The target is a bacterial phosphoesterase.

Target sequence: MVTIQKKNKYRVGILSDTHGLLRNCIYKAFAKVDLIIHAGDVGGTAVLRELEKLAPVVAVKGNTDGNWAADAIPAFEMVSVGEIMIYVLHDLMQLDLDAGSAGVDVVVSGHTHQPCIEEKNGVLFLNPGSVGPRRFDYPISAALLEINDGRLSPKILTF

Starting nanobody, numbered sequentially along the chain like the target: QVQLVESGGGSVQAGGSLRLSCAASGNIPDDFIFGWFRQGPGKEREGVASIRPAYGITYYTDSVKGRFTISQDNAKNTIYLQMNSLKPEDTAMYFCAGLRGGWSQARLPSFYDYWGRGTQVTVSS

A model of the two together, with the target as the first chain:
């Protein structure tokens, strides 16, 4: 479990499915975030090292992350940002808990490469899409989650 | 060069508390990461808690969450591990460690560059 606190306001940069490519637009988009969440299919340690130049990185492994990710990053992670509880996993279809009953406020996932913001039963489901290599006609996208005294303001960023 | 010296280990009965200290000296980067690790009898060294004080970010392994607290003093020279509700399975040699890398590396001992000598914690039933 990862915890970040001591502030009333947080900016969380959220990205996924980089597949070894970190696009230059991320450096500007995440320039002032307090935390970066990577929802998997990272594609190697170089992506994480570049992101770490901007803010602390919490990453989970995706289905294409091989032996390099083995014990280095977990399959899922629980992150507390102030009083907001965020559950991070790569493939939403593998969610094995009831987020509302577990006290989770936000579920962050990737895998589909399609950005999505949806609230269901008091839980915010957020997929940032992909900033990696373009696939089909899917957008190149990431997300920002602003947390202000417990209020959530999610936003998809399209590049 | 970073030097880490642990203290505060000892023997305690189950349910008791101990506070470990890690005194840090030398050329310590502003964004340095500190970790507490432990190695029980016949076991591999495992992560317990980590802190990156510059960002106010912490990590706890599941078995100690809610019982242990990692913190830094105001002078930024000492990292603490407050251990409450101690159990016999918490018996281990406890190590303070330091990492120049990024937070994504903070949970595994293999990424840490600097190590203290350790302090023994023994919890009797």
């Amino acid at each position: 479990m990862v915890t970040i606190q001591k502030k009333n306001k947080y900016r969380v940069g959220i990205l996924s499915d980089t597949h070894g490519l970190l696009r230059n637009c991320i450096y500007k988009a995440f320039a002032k975030v307090d935390l970066i969440i990577h929802a998997g299919d990272v594609g190697g340690t170089a992506v994480l090292r570049e992101l770490e130049k901007l803010a602390p990185v919490v990453a989970v492994k995706g289905n294409t992350d091989g032996n390099w990710a083995a014990d280095a990053i977990p399959a899922f992670e629980m992150v507390s940002v102030g009083e907001i509880m965020i559950y991070v996993l790569h493939d939403l279809m593998q969610l094995d808990l009831d987020a509302g009953s577990a006290g989770v406020d936000v579920v962050v996932s990737g895998h589909t490469h399609q950005p999505c913001i949806e609230e269901k039963n008091g839980v915010l489901f957020l997929n940032p899409g992909s900033v990696g290599p373009r696939r089909f006609d899917y957008p190149i996208s990431a997300a920002l989650l602003e947390i202000n005294d417990g209020r959530l303001s999610p936003k998809i960023l399209t590049f | 060069q970073v030097q880490l010296v642990e203290s505060g280990g000892g023997s305690v009965q189950a349910g008791g508390s101990l506070r470990l200290s890690c005194a840090a000296s030398g050329n310590i980067p502003d964004d340095f990461i500190f970790g507490w690790f432990r190695q029980g009898p016949g076991k591999e060294r495992e992560g317990v808690a980590s802190i990156r004080p510059a960002y106010g970010i912490t990590y706890y392994t599941d078995s100690v969450k809610g019982r242990f607290t990692i913190s830094q003093d105001n002078a930024k020279n000492t990292i603490y591990l407050q251990m409450n509700s101690l159990k016999p399975e918490d018996t281990a040699m406890y190590f303070c460690a330091g990492l120049r890398g990024g937070w994504s590396q903070a949970r595994l001992p293999s990424f840490y560059d600097y190590w203290g000598r350790g302090t023994q914690v023994t919890v009797s039933s």

All structures and binding outcomes here were computed, and none was measured.

The first trial made R107K/L108T in the binder's CDR3. R107 lay against target P74 and formed a salt bridge with E77, while L108 rested on target D71 and A72. Binding under R107K/L108T was predicted to be impaired, so the starting design remained the incumbent. K107 kept the salt bridge but lost P74, and T108 touched D71 and hydrogen-bonded to its backbone but lost A72. Keeping the charge apparently did not make up for the lost packing.

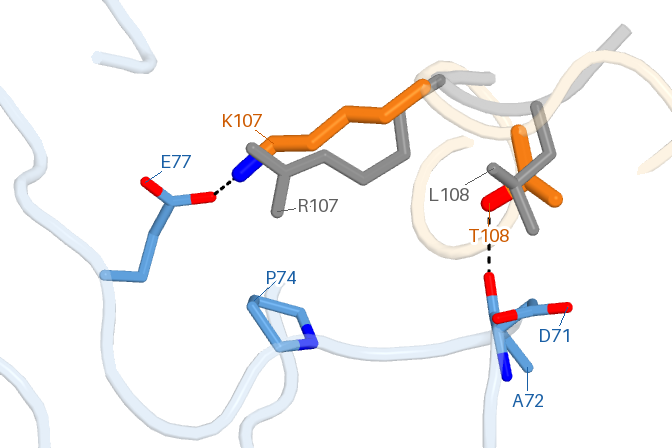
R107K/L108T near target D71, A72, P74 and E77, with old side chains in gray, new ones in orange and target residues in blue. In every panel, a dashed line is a polar contact in that particular model; some don't hold up in repeat predictions, and the text doesn't count them.

Trial 2 combined G56R in CDR2 with G102N in CDR3. G56 only grazed the target from T3 to K6, and G102 grazed target E52. Put simply, G56R/G102N made the binder stick far less tightly in the model. No reliable pose emerged. Arginine may have been repelled by target K6, but either glycine could also have been needed for its small size or flexibility.

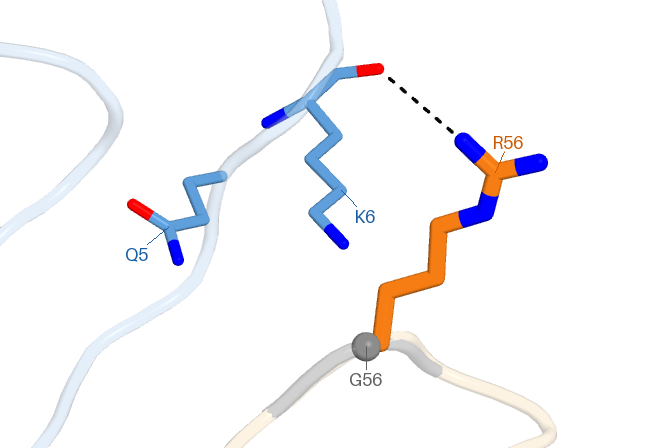
G56R near target Q5 and K6.

Trial 3 made T58S in CDR2, where T58 formed a backbone-to-backbone hydrogen bond with target T3. After T58S, the binder was predicted to hold on more tightly than the incumbent, and the replacement was carried forward. S58 made the same bond, so the contacts did not explain the gain.

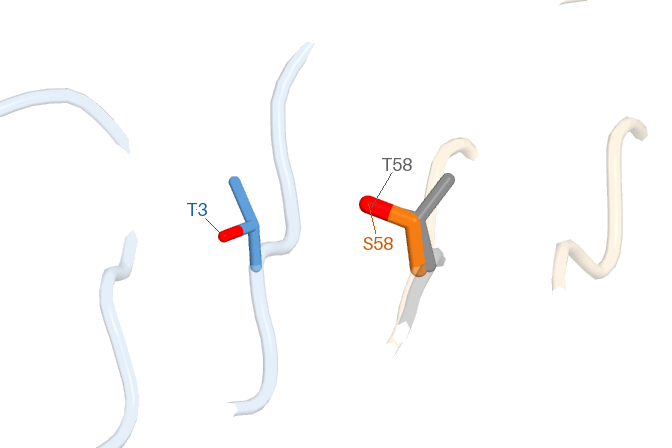
T58S beside target T3.

Trial 4 made S104Y in CDR3. S104 had hydrogen-bonded to target E52 through both side chain and backbone. The S104Y variant's predicted affinity rose above the incumbent's, and it became the new incumbent. Y104 kept the backbone bond and laid its ring against target L48 and E52. Covering that helix surface probably outweighed the loss of the serine's side-chain bond and of a contact between binder Y59 and target V2.

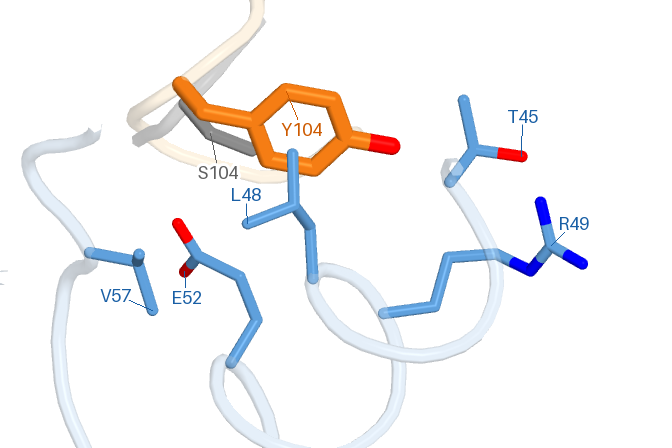
S104Y among target T45, L48, R49, E52 and V57.

Trial 5 paired G56D with L99F in CDR3. G56 only brushed the target around K6, and L99 made no lasting contact. With G56D/L99F, the binder ranked above the incumbent in predicted binding, and both replacements were carried forward. D56 lay against target K6 and formed a salt bridge with it, while F99 stayed off the target. The new charge pair was the likelier cause, although F99 could have influenced the loop's shape.

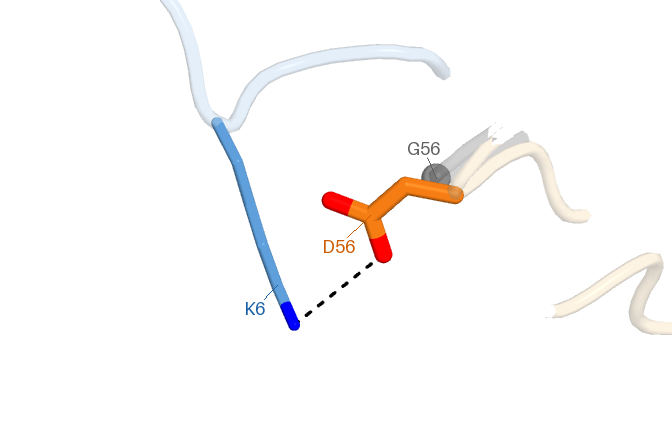
G56D beside target K6.

Trial 6 made R107N/L108Y, replacing the arginine that met target P74 and E77 and the leucine on target D71 and A72. Binding under R107N/L108Y was computed to be impaired. Y108 retained the leucine's partners, but N107 made no stable contact. Asparagine, short and neutral, probably could not stand in for the arginine.

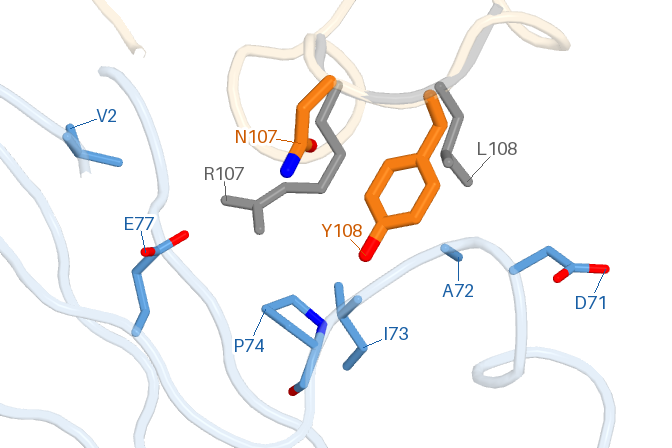
R107N/L108Y near target D71, A72, P74 and E77.

Trial 7 made Y55M/Y104F. Y55, in CDR2, rested on target P56, while Y104 lay against target L48 and E52 and made backbone hydrogen bonds to E52 and V57. The pair was predicted to make the binder stick less tightly. M55 still touched P56, and F104 kept the tyrosine's contacts and added target R49. The contacts offered no explanation, and neither replacement could be blamed separately.

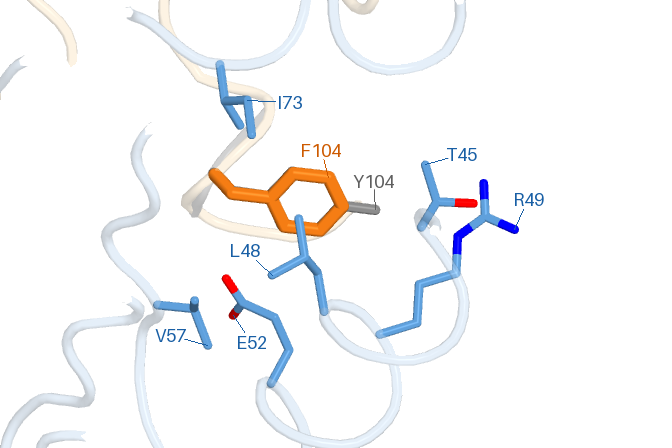
Y104F among target L48, R49, E52 and V57.

Trial 8 made Y104R, replacing the ring that covered target L48 and E52. After Y104R, the modelled binder held on far more loosely than the incumbent. R104 made no lasting contact despite the acidic E52 on offer. Binder W103 moved from target P56 to T45 and L48, Q105 met target I73, and I57 lost target V2. The site seemed to suit a compact ring better than a long, charged chain.

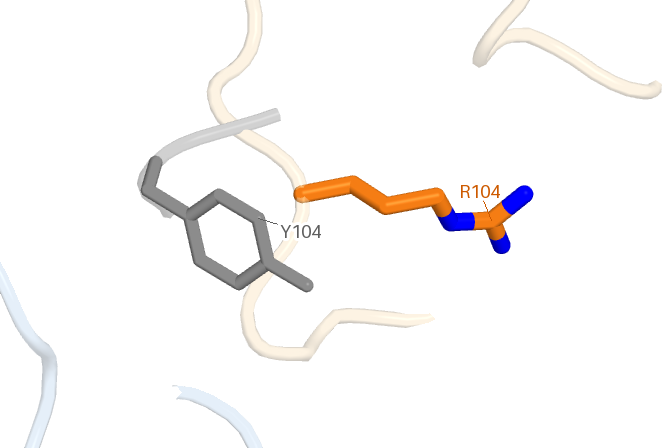
Y104R, with the old binder superimposed on the new pose.

Trial 9 made S58Q at the residue whose backbone paired with target T3. The S58Q variant's predicted affinity stayed about level with the incumbent's, and S58 was retained. Q58 made the same bond, which requires no particular side chain. That both serine and glutamine served may mean threonine's branching was the drawback.

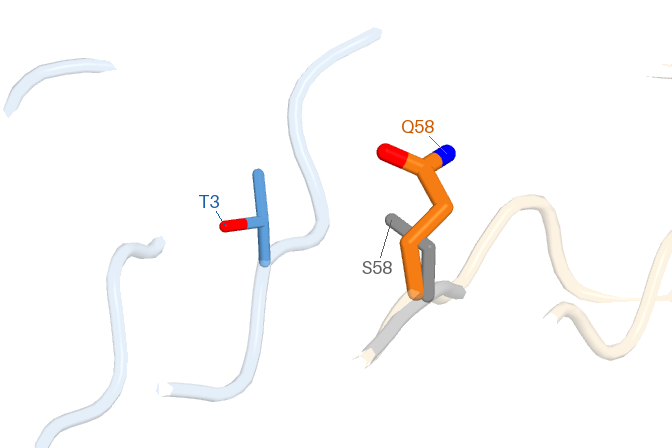
S58Q beside target T3.

Trial 10 made W103N in CDR3. W103 lay against target P56 and hydrogen-bonded through its backbone to target E52. With W103N, the binder ranked far below the incumbent in the prediction. N103 kept the bond but lost P56. Binder Y104 also lost its backbone bonds to target E52 and V57, and binder I57 lost target V2. The large indole probably both covered the proline and braced its neighbours.

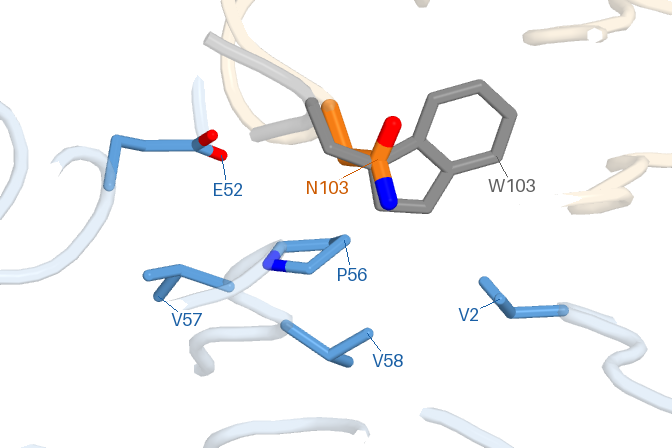
W103N near target V2, E52, P56, V57 and V58.

Trial 11 made R107I/F111L in CDR3. R107 engaged target P74 and E77, whereas F111 had no consistent target contact. Predicted binding under R107I/F111L was greatly impaired. Neither new residue engaged the target, W103 lost target E52 and P56, and Y104 lost target L48. Binder Q105 instead met target V58 and A59, and Y59 met target V2. The loop seemed to have resettled, perhaps for lack of the salt bridge or of internal support from F111.

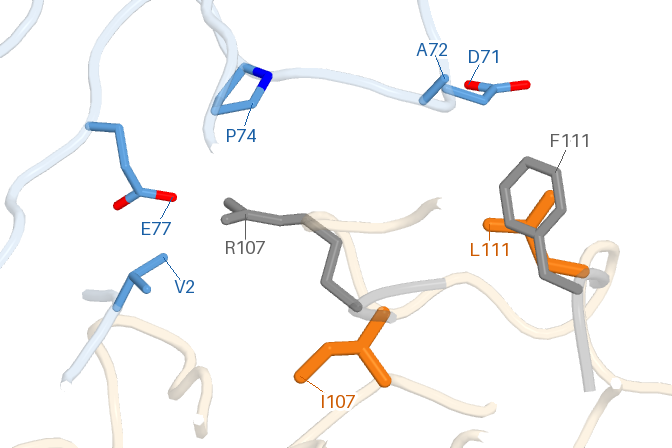
R107I/F111L near target V2, D71, A72, P74 and E77.

Trial 12 made D56E/G102I. D56 formed the salt bridge with target K6, and G102 skimmed target E52. Put simply, D56E/G102I made the binder stick less tightly in the model. E56 touched K6 without a salt bridge, and I102 pressed against target R49 and E52. Y104 shifted toward target A72 and I73, losing its hold on E52 and V57. The longer acid may have been poorly placed, and the isoleucine may have crowded the tyrosine aside.

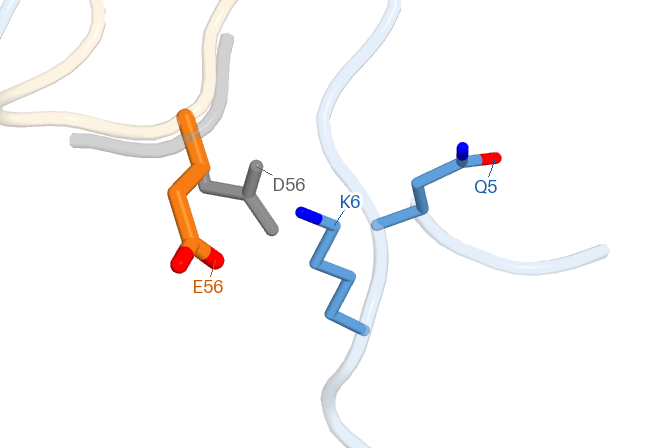
D56E near target Q5 and K6.

Trial 13 made Y104K/R107Q, replacing both the ring on target L48 and E52 and the arginine at target P74 and E77. Afterwards, the binder was expected to hold on far more loosely than the incumbent. The pose was too uncertain to assign contacts. Removing the ring and the salt bridge together plausibly left CDR3 with too little to anchor it.

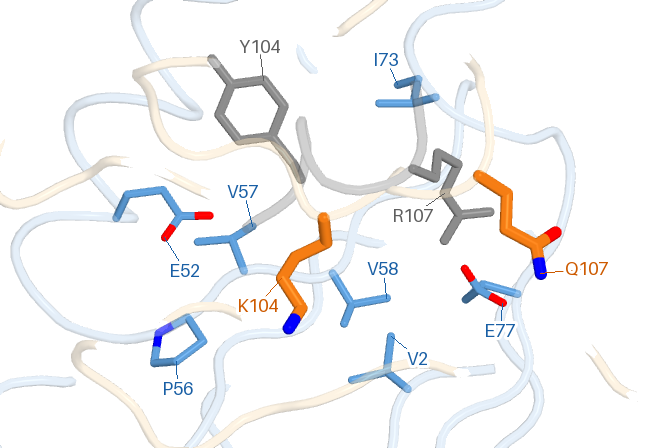
Y104K/R107Q near target E52, P56, V57, I73 and E77.

Trial 14 made R52Y/R107Y. Binder R52, in CDR2, formed a salt bridge with target E52, as R107 did with target E77. This variant's predicted affinity sank below the incumbent's. Y52 moved onto target P56, Y107 kept P74 and hydrogen-bonded to E77, and binder Y59 picked up target V2. These neutral contacts apparently did not repay the lost salt bridges.

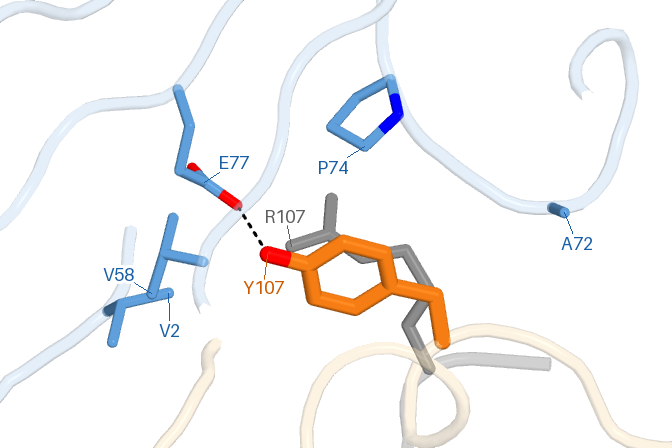
R107Y near target V2, V58, A72, P74 and E77.

Trial 15 made R107F/L108P, at the residues meeting target P74 and E77 and target D71 and A72, respectively. With R107F/L108P, the binder ranked far below the incumbent in computed binding. Neither new residue held a contact, and the pose shifted much as in trial 11, with W103 leaving target E52 and P56 and Q105 meeting target V58 and A59. Binder I57 also lost target V2. Phenylalanine could not pair with E77, and proline may have distorted the loop.

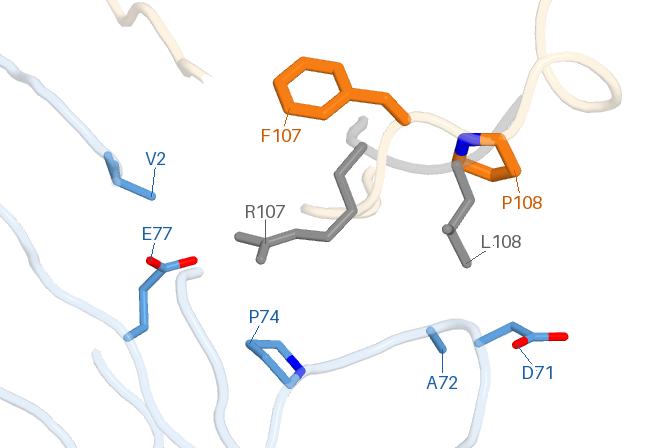
R107F/L108P near target V2, D71, A72, P74 and E77.

Trial 16 made Y104H, again replacing the tyrosine on target L48 and E52. Binding under Y104H was predicted to be roughly preserved, and Y104 was retained. H104 reproduced the packing and the backbone bonds to target E52 and V57, and added a side-chain hydrogen bond to E52. This supported the idea that a ring mattered here, with the added bond perhaps offsetting histidine's smaller surface.

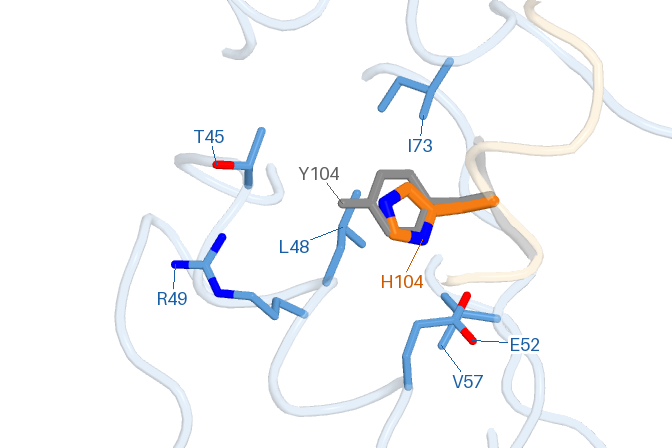
Y104H among target L48, R49, E52 and V57.

Trial 17 made R107I alone, removing the arginine that met target P74 and E77. The replacement was predicted to make the binder stick far less tightly. I107 found no stable partner. This isolated the importance of position 107 and showed that F111L was not needed for a drop like that in trial 11. A short, nonpolar side chain probably had neither the reach nor the charge for this site.

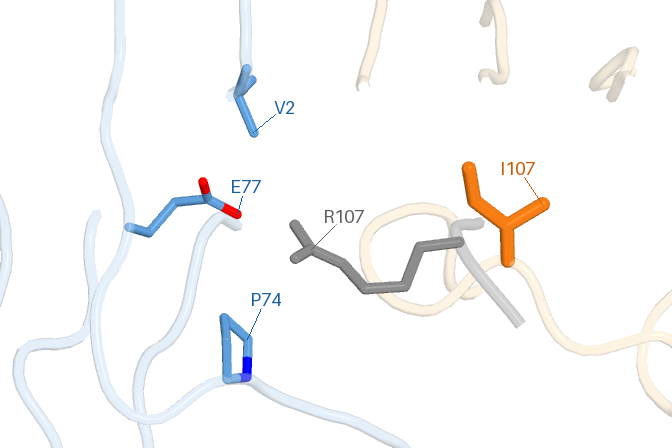
R107I near target V2, P74 and E77.

Trial 18 made I57F in CDR2, where I57 nestled against target V2, I4 and P56. After I57F, the modelled binder held on far more loosely than the incumbent. F57 kept those partners and reached target L35, and W103 gained target V2, but Y104 lost its backbone bond to target E52. The larger ring may have overfilled the patch and nudged CDR3 out of position despite the added contacts.

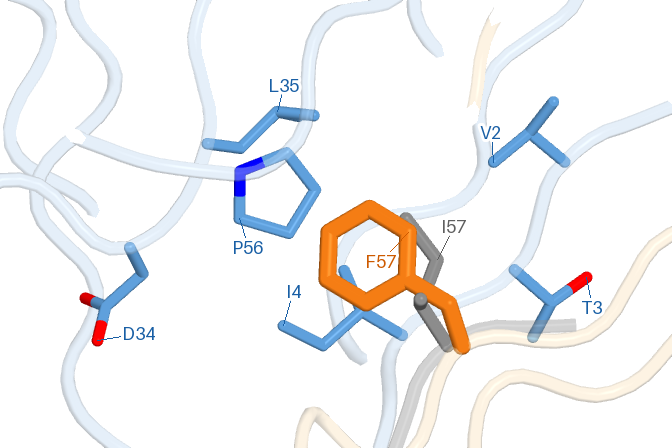
I57F among target V2, T3, I4, D34, L35 and P56.

The best design overall was the incumbent from trial 5, carrying G56D/T58S/L99F/S104Y. Its interface was modelled with confidence, and it was predicted to bind far better than the starting nanobody.

Final sequence: QVQLVESGGGSVQAGGSLRLSCAASGNIPDDFIFGWFRQGPGKEREGVASIRPAYDISYYTDSVKGRFTISQDNAKNTIYLQMNSLKPEDTAMYFCAGFRGGWYQARLPSFYDYWGRGTQVTVSS

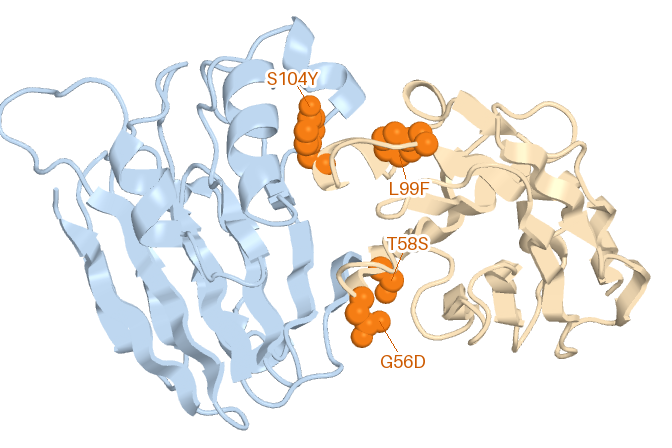
The final complex, with the target in pale blue, the binder in pale orange and the side chains that differ from the start as orange spheres.

The predictions favored a binder that met the target's N-terminal residues with CDR2 and the adjoining framework. That meant backbone bonds from S58 to target T3 and from Y60 to target M1, K65 against M1, and isoleucine at 57 on target V2, I4 and P56. Serine or glutamine served at 58, and aspartate at 56, facing target K6, belonged to the best combination. In CDR3 they favored tryptophan at 103 on target P56, tyrosine or histidine at 104 on target L48 and E52, and arginine at 107 reaching target P74 and E77. R52, Y55, G102 and L108 were changed only in pairs, all predicted to bind worse, so the case for keeping them was less direct. The changes to avoid were a long basic residue at 104, a small polar one at 103, phenylalanine at 57 and the loss of arginine at 107.